# Varying a minibinder against a HicB family protein

The surface that the binder covered on its target, a HicB family protein from Streptosporangiaceae, spanned a pair of strands, a loop and one side of a helix. It mixed charged side chains with exposed hydrophobic ones.

Target sequence: MNKTIKYVVTFENGRWVSRCPTGEVEGVGVAASLSQLERDLAEIHAWAWPESTPGVEFTFDLPEEVAGVVAEYSREKELAETHTKRAAELAVRAAKMLTSHWSEPDTARVMGLSKQRVHQLKVSA

Starting binder, a 93-residue minibinder: QLAKDLKFKITEPGKVQTYEVGKIIFEVYYAKENKYINIQAENKETKERYIIGFNLEKGKIVFLLSIAGKKSKKIKLSELPKEILKELKKILN

The predicted pose of the binder on its target:
Amino acid sequence: MNKTIKYVVTFENGRWVSRCPTGEVEGVGVAASLSQLERDLAEIHAWAWPESTPGVEFTFDLPEEVAGVVAEYSREKELAETHTKRAAELAVRAAKMLTSHWSEPDTARVMGLSKQRVHQLKVSA
Amino acid sequence: QLAKDLKFKITEPGKVQTYEVGKIIFEVYYAKENKYINIQAENKETKERYIIGFNLEKGKIVFLLSIAGKKSKKIKLSELPKEILKELKKILN
Repeated sequence: MNKTIKYVVTFENGRWVSRCPTGEVEGVGVAASLSQLERDLAEIHAWAWPESTPGVEFTFDLPEEVAGVVAEYSREKELAETHTKRAAELAVRAAKMLTSHWSEPDTARVMGLSKQRVHQLKVSA
Repeated sequence: QLAKDLKFKITEPGKVQTYEVGKIIFEVYYAKENKYINIQAENKETKERYIIGFNLEKGKIVFLLSIAGKKSKKIKLSELPKEILKELKKILN
């Protein structure tokens, strides 16, 4: 079973710096980019645990002025994804329910979709 | 005294100190709160890169890797290029 090792990452004087709060990896990683930091840590993991190499996971410790905006963006993005999934599920249910009462063309007009799309939704699993 | 002054100036806590010795670029980061130094060395010509993690409290190397392209390997201290080993001794003494 593969696991990940979590790092808290800060941006300090032009460099990304990683610290492992659990102490599973001793020391501090340093790199000019997050991609390089992740690669360096992955190489250290492969060096330390060659038979079952854990993945790398970042948590960012950002300055307060940007942390709030990033957190809000992340929450809104997750909500948008959730709403998109729910709408897709409801479209299937609506197409199946409405076509039990009305034709596919009439259902399409009501739902604001093409007849072809209503048929696709009606027959989906 | 001079060695202390050089070491202090080179390893200011919380800031990466970048400098060159011959064809090797060194980047040194002193994590004072962790009592730890991260030392990275890259040969400008070969692009061979080394990552050294040193625990100052325990006085020992935590990790020592060489990286060439996409390959890394665990190496012994004696396998470091002489110019890198010489500089490492200055940083840690």

The target's strands presented E12, R15, V17, R19 and V30, its loop E26, G27 and V28, and its helix D40, E43, I44 and W47. The binder met them mainly with its own strands. Each variant was built on the incumbent, the best design so far, and compared with it. All structures and outcomes here were computed by prediction, and none was measured in an assay.

## Q40L/V62T

Binder Q40, in strand 3, hydrogen-bonded to the backbone of target V30, while V62, in strand 5, rested against target E26. Predicted affinity was lower with these substitutions, and the model could not place the variant reliably. Leucine's side chain cannot form hydrogen bonds and threonine is more polar than valine, so either change could have been responsible.

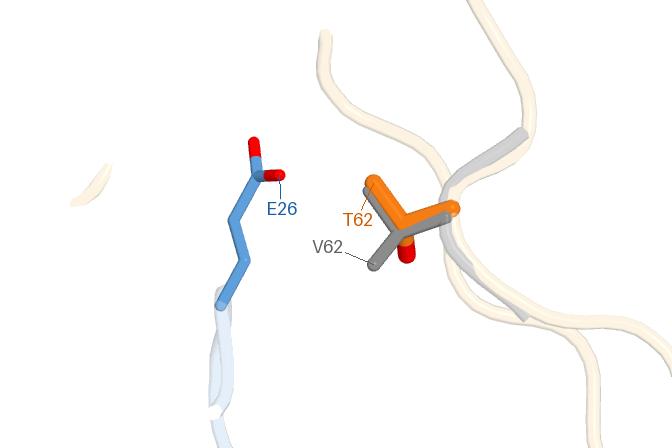
V62T beside target E26, with the old side chain in gray, the new one in orange and target residues in blue. In every panel, a dashed line is a polar contact in that particular model; the discussion ignores those that don't recur across predictions.

## E27I/R49Q

Both original residues formed salt bridges, E27 in strand 2 with target R15, and R49 in strand 4 with target D40. Predicted binding was greatly reduced, with no dependable docked structure. Removing the charges probably cost the binder anchors on both the target's sheet and its helix, though their separate contributions remained unknown.

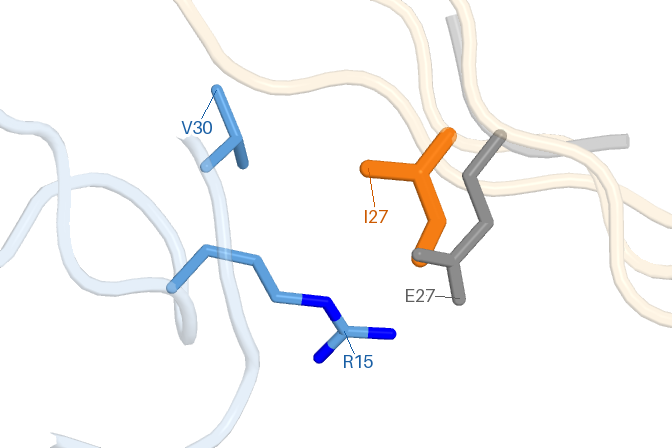
E27I with target R15 and V30.

## V62K

Here lysine alone replaced the valine lying against target E26. The substitution was predicted to impair binding. K62 kept that contact and even added a salt bridge to E26, so the contacts did not explain the loss. An exposed ion pair may have repaid too little for immobilizing a flexible lysine and giving up valine, which suits a strand well.

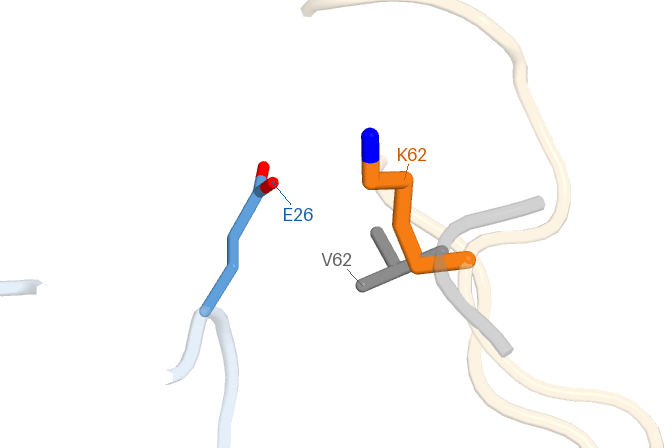
V62K next to target E26.

## A31L/F63L

A31, in strand 2, sat against target V28, and F63, in strand 5, covered target I44 and W47. With leucine at both positions, predicted affinity was far lower and the binder's placement became uncertain. The larger residue at 31 may have crowded the target, or the smaller one at 63 may have loosened the packing on the helix.

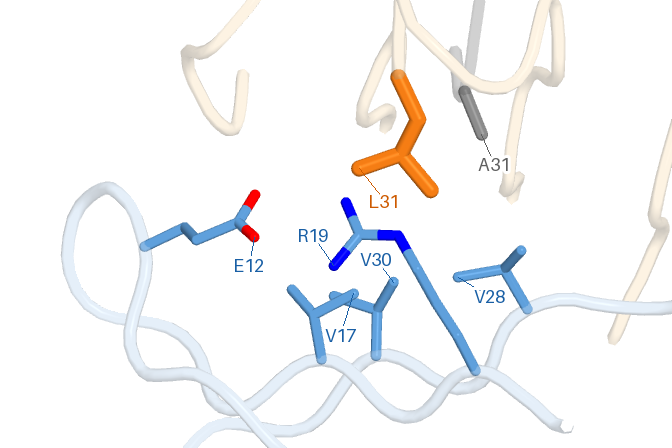
A31L among target E12, V17, R19, V28 and V30.

## K70D

K70, in a binder loop, only grazed target E43. Reversing its charge left predicted binding essentially unchanged. D70 was just as marginal a neighbor of E43, probably too distant and solvent-exposed for repulsion to matter. The starting design remained the incumbent.

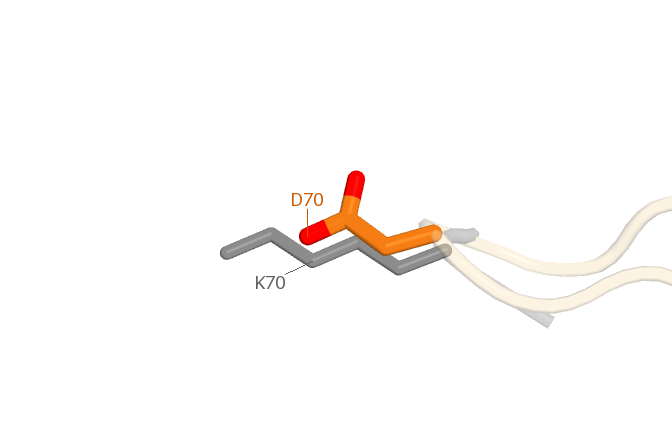
K70D, with no target residue near enough to be drawn.

## R49H/V62W

This variant altered R49, the salt-bridge partner of target D40, and V62, the neighbor of target E26. It was predicted to impair binding severely, and no trustworthy complex emerged. Histidine is shorter than arginine and mostly uncharged at neutral pH, while tryptophan is much bulkier than valine. A lost ion pair, crowding or both could have accounted for the result.

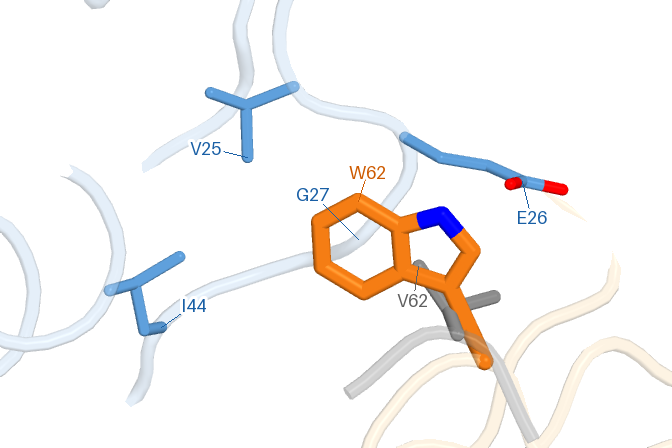
V62W with target V25, E26, G27 and I44.

## L65W/S72N

L65, in strand 5, lay across target E43, I44 and W47, and S72, in strand 6, hydrogen-bonded to E43. Predicted affinity was much lower, and the model settled on no convincing arrangement. Both substitutions added bulk against the target helix, which may have held it away from the binder's sheet.

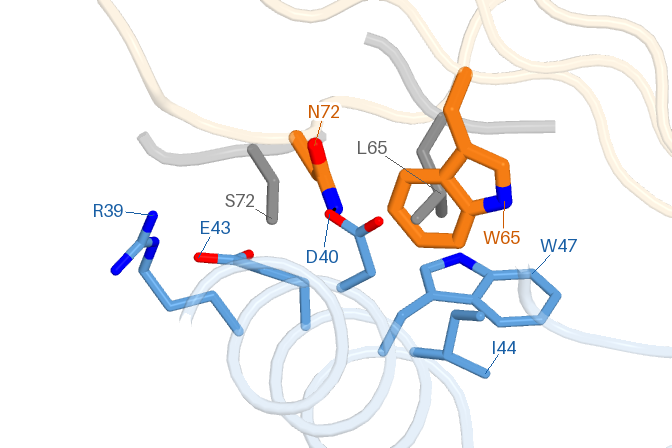
L65W/S72N facing target R39, D40, E43, I44 and W47.

## V16F/E33R

Of these binder loop residues, V16 touched target R15, whereas E33 had no persistent partner. The pair reduced predicted binding sharply, leaving the binding geometry unresolved. Phenylalanine may have been too large for the space, and the new arginine may have been repelled by target R19, but neither change was tested alone.

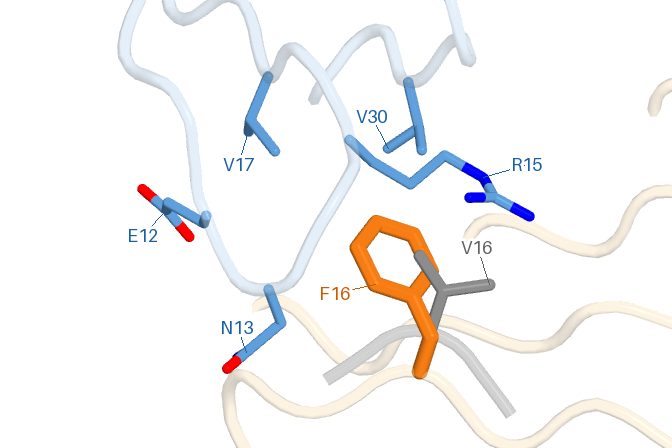
V16F near target E12, N13, R15, V17 and V30.

## N34L

N34, in the loop between binder strands 2 and 3, hydrogen-bonded to target R19 and touched V28. Predicted affinity was higher with leucine, and this variant became the incumbent.

L34 gave up those contacts and settled against target G27, while binder L65 lost touch with target E43. Glycine has no side chain to shield its backbone, so leucine may have gained by covering that flat patch. The hydrogen bond from position 34 was evidently dispensable.

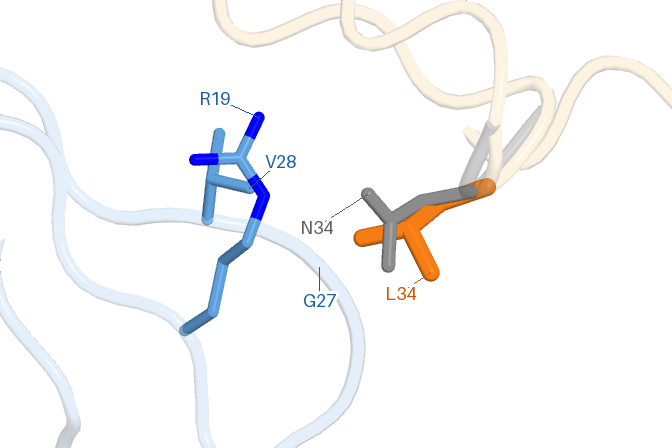
N34L with target R19, G27 and V28.

## I61L/I67F

Both substitutions fell in strand 5, where I61 made no lasting contact with the target and I67 just brushed target E43. Together they improved predicted binding, and both were carried forward with N34L.

L61 still had no partner, but F67 now rested on E43, plausibly covering the nonpolar stem of the glutamate. Nearby, binder L65 regained E43, S72 added a hydrogen bond to target W47, and F63 lost contact with W47. This suggested a resettling against the helix, although neither substitution could be credited on its own.

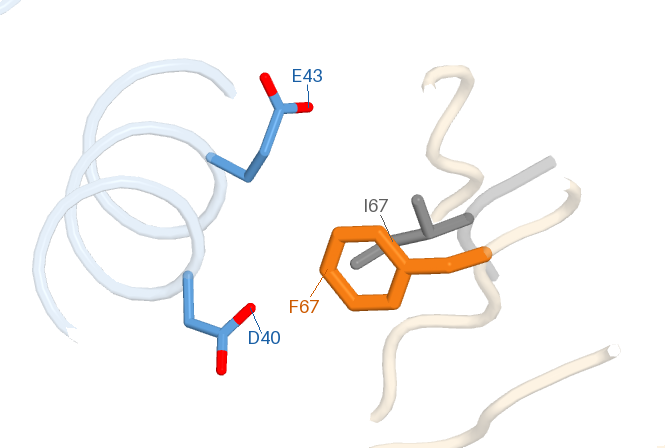
I67F beside target D40 and E43.

## G14Y

G14, in a binder loop, made a backbone hydrogen bond to target N13. Tyrosine made no appreciable difference to predicted affinity and was not kept. The hydrogen bond was no longer seen, and Y14 only skimmed target E12 and R19, apparently burying too little of its ring to help.

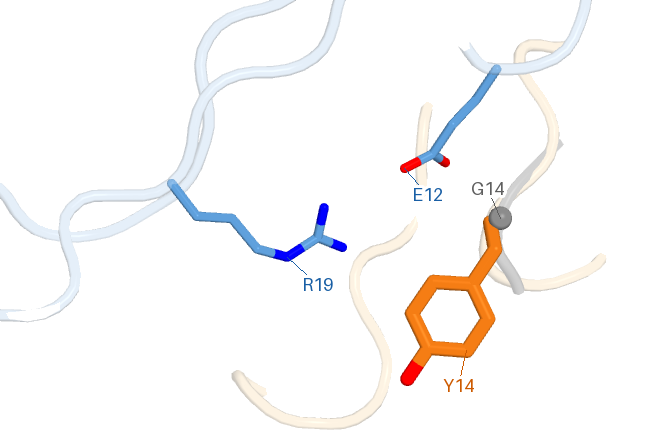
G14Y near target E12 and R19.

## L65I

L65 again spanned target E43, I44 and W47 in the incumbent. With its isomer isoleucine, predicted binding was about the same, so leucine stayed. I65 retained only I44, which suggested that covering this hydrophobic residue was the main job of the position.

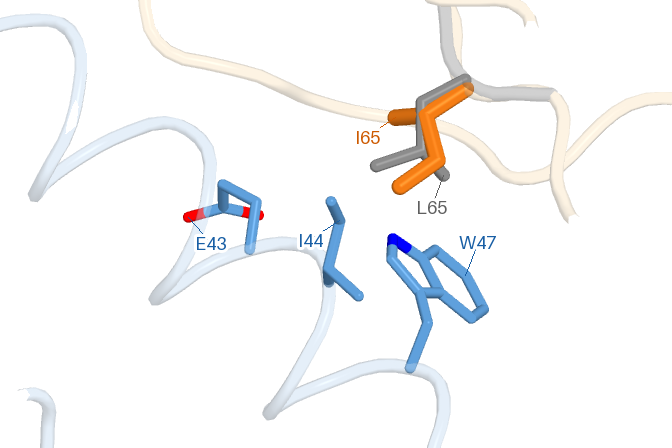
L65I facing target E43, I44 and W47.

## G14Y/Y29F

G14Y, at the backbone contact with target N13, returned alongside a change in strand 2. There the incumbent's Y29 hydrogen-bonded to target E12 and R19 and lay against E12, V17, V28 and V30. The combination was predicted to impair binding.

Y14 kept the bond to N13 this time, and F29 still covered the valines. Without a hydroxyl, however, F29 lost E12 and R19, and a salt bridge that binder E33 made with R19 in the incumbent also disappeared. Weakening this polar network may have contributed.

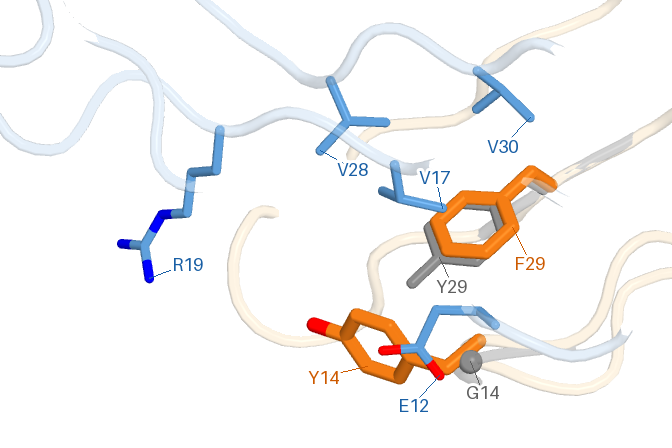
Y29F/G14Y with target E12, V17, R19, V28 and V30.

## Y29F/E87G

The hydroxyl linking Y29 to target E12 and R19 was removed again, now with a change at E87, a binder helix residue with no regular target contact. Predicted affinity held about level, and the incumbent stayed.

F29 kept target V17, V28 and V30, and G87 remained away from the interface. The ring therefore seemed more important than its hydroxyl. Since G14Y alone had also been neutral, the previous loss probably arose from the combination, perhaps through the E33 salt bridge.

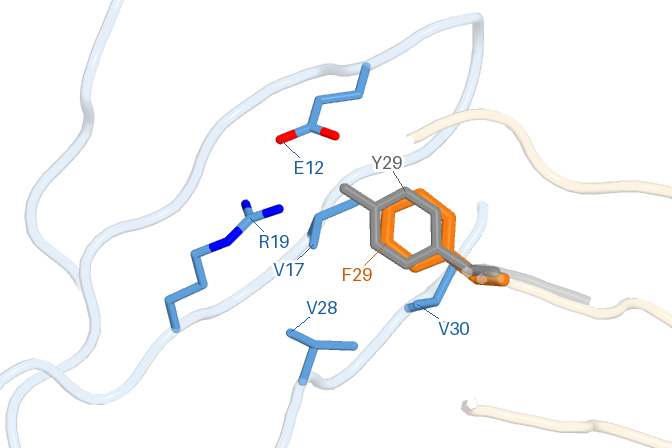
Y29F among target E12, V17, R19, V28 and V30.

## Y29R/K73H

Arginine replaced Y29 on the target's valine patch, and histidine replaced K73, a strand 6 residue at the fringe of target W47. Predicted binding was drastically reduced, and the complex could not be modelled with confidence. Position 29 was the likelier cause, since arginine removed the ring and brought a positive charge near target R15 and R19, but K73H could not be excluded.

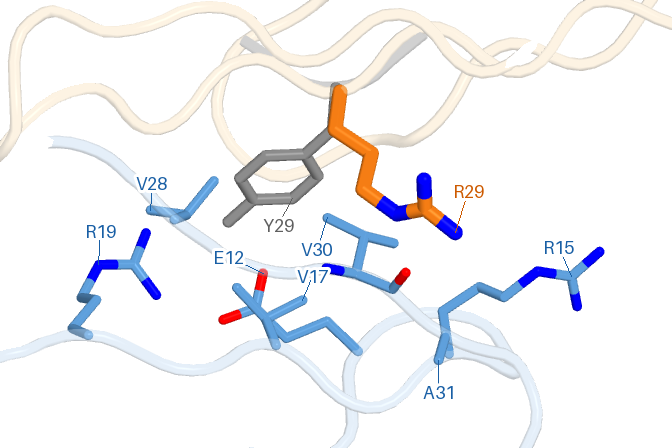
Y29R, laid onto the earlier design's pose, with target E12, R15, V17, R19, V28 and V30.

## I10N/F63L

I10, in a binder loop, had no stable target contact, and F63 by now touched only target I44. This pair was predicted to improve binding, and it became the incumbent.

N10 stayed off the interface, L63 kept I44, and binder L65 lost target E43, so no new contact explained the gain. Leucine may have sufficed once position 63 no longer reached target W47, or asparagine may have suited the loop better. The earlier loss with A31L/F63L thus pointed toward A31L, although the background had since changed.

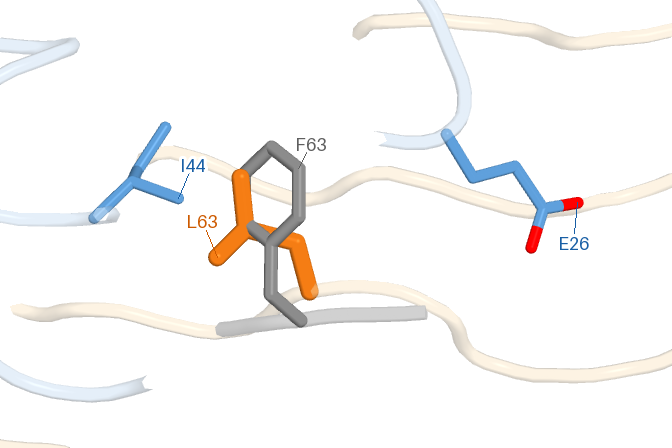
F63L with target E26 and I44.

## K74F

K74, in strand 6, lay against target W47. Phenylalanine gave a far lower predicted affinity and was discarded.

F74 still touched W47, but binder L65 lost its contact with that tryptophan and S72 lost its hydrogen bond to it. A rigid ring may have disturbed the fit of these neighbors. Lysine can lay its flexible chain along an indole and offer a cation–π interaction, so it may have been the better partner.

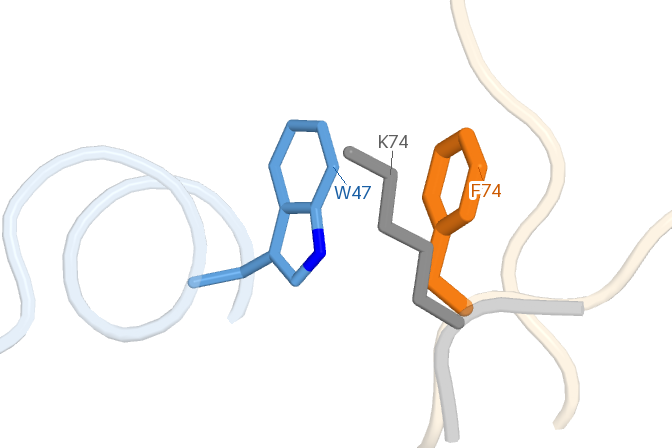
K74F against target W47.

## The final design

The best design carried I10N/N34L/I61L/F63L/I67F. Its predicted binding was greatly improved over the start, and its interface was modelled with confidence.

Final sequence: QLAKDLKFKNTEPGKVQTYEVGKIIFEVYYAKELKYINIQAENKETKERYIIGFNLEKGKLVLLLSFAGKKSKKIKLSELPKEILKELKKILN

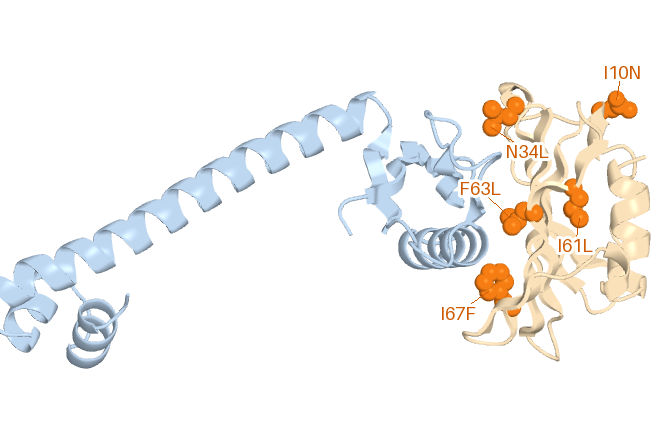
The whole final complex, with the target in pale blue, the binder in pale orange and side chains that differ from the start as orange spheres.

## What this target wants from a binder

On the target's strands and loop, the predictions favored an aromatic ring at binder position 29 over V17, V28 and V30, and leucine at 34 against G27. A small residue at 31 and valine at 62 appeared preferable. Binder Y36, N38 and N55 also engaged the target loop, but were never varied.

Along the target helix, the favored design placed medium-sized aliphatic residues at 63 and 65 against I44, phenylalanine at 67 on E43, serine at 72 bonding to E43 and W47, and lysine at 74 along W47. It also retained the salt bridges from binder E27, E33 and R49 to target R15, R19 and D40, respectively, and the bond from binder Q40 to the backbone of target V30. Evidence for these polar anchors came only from paired substitutions.

The predictions argued most directly against lysine at 62 and phenylalanine at 74. Less directly, they discouraged removing those polar anchors, placing a positive charge at 29, or adding bulk at 16, 31, 62, 65 or 72.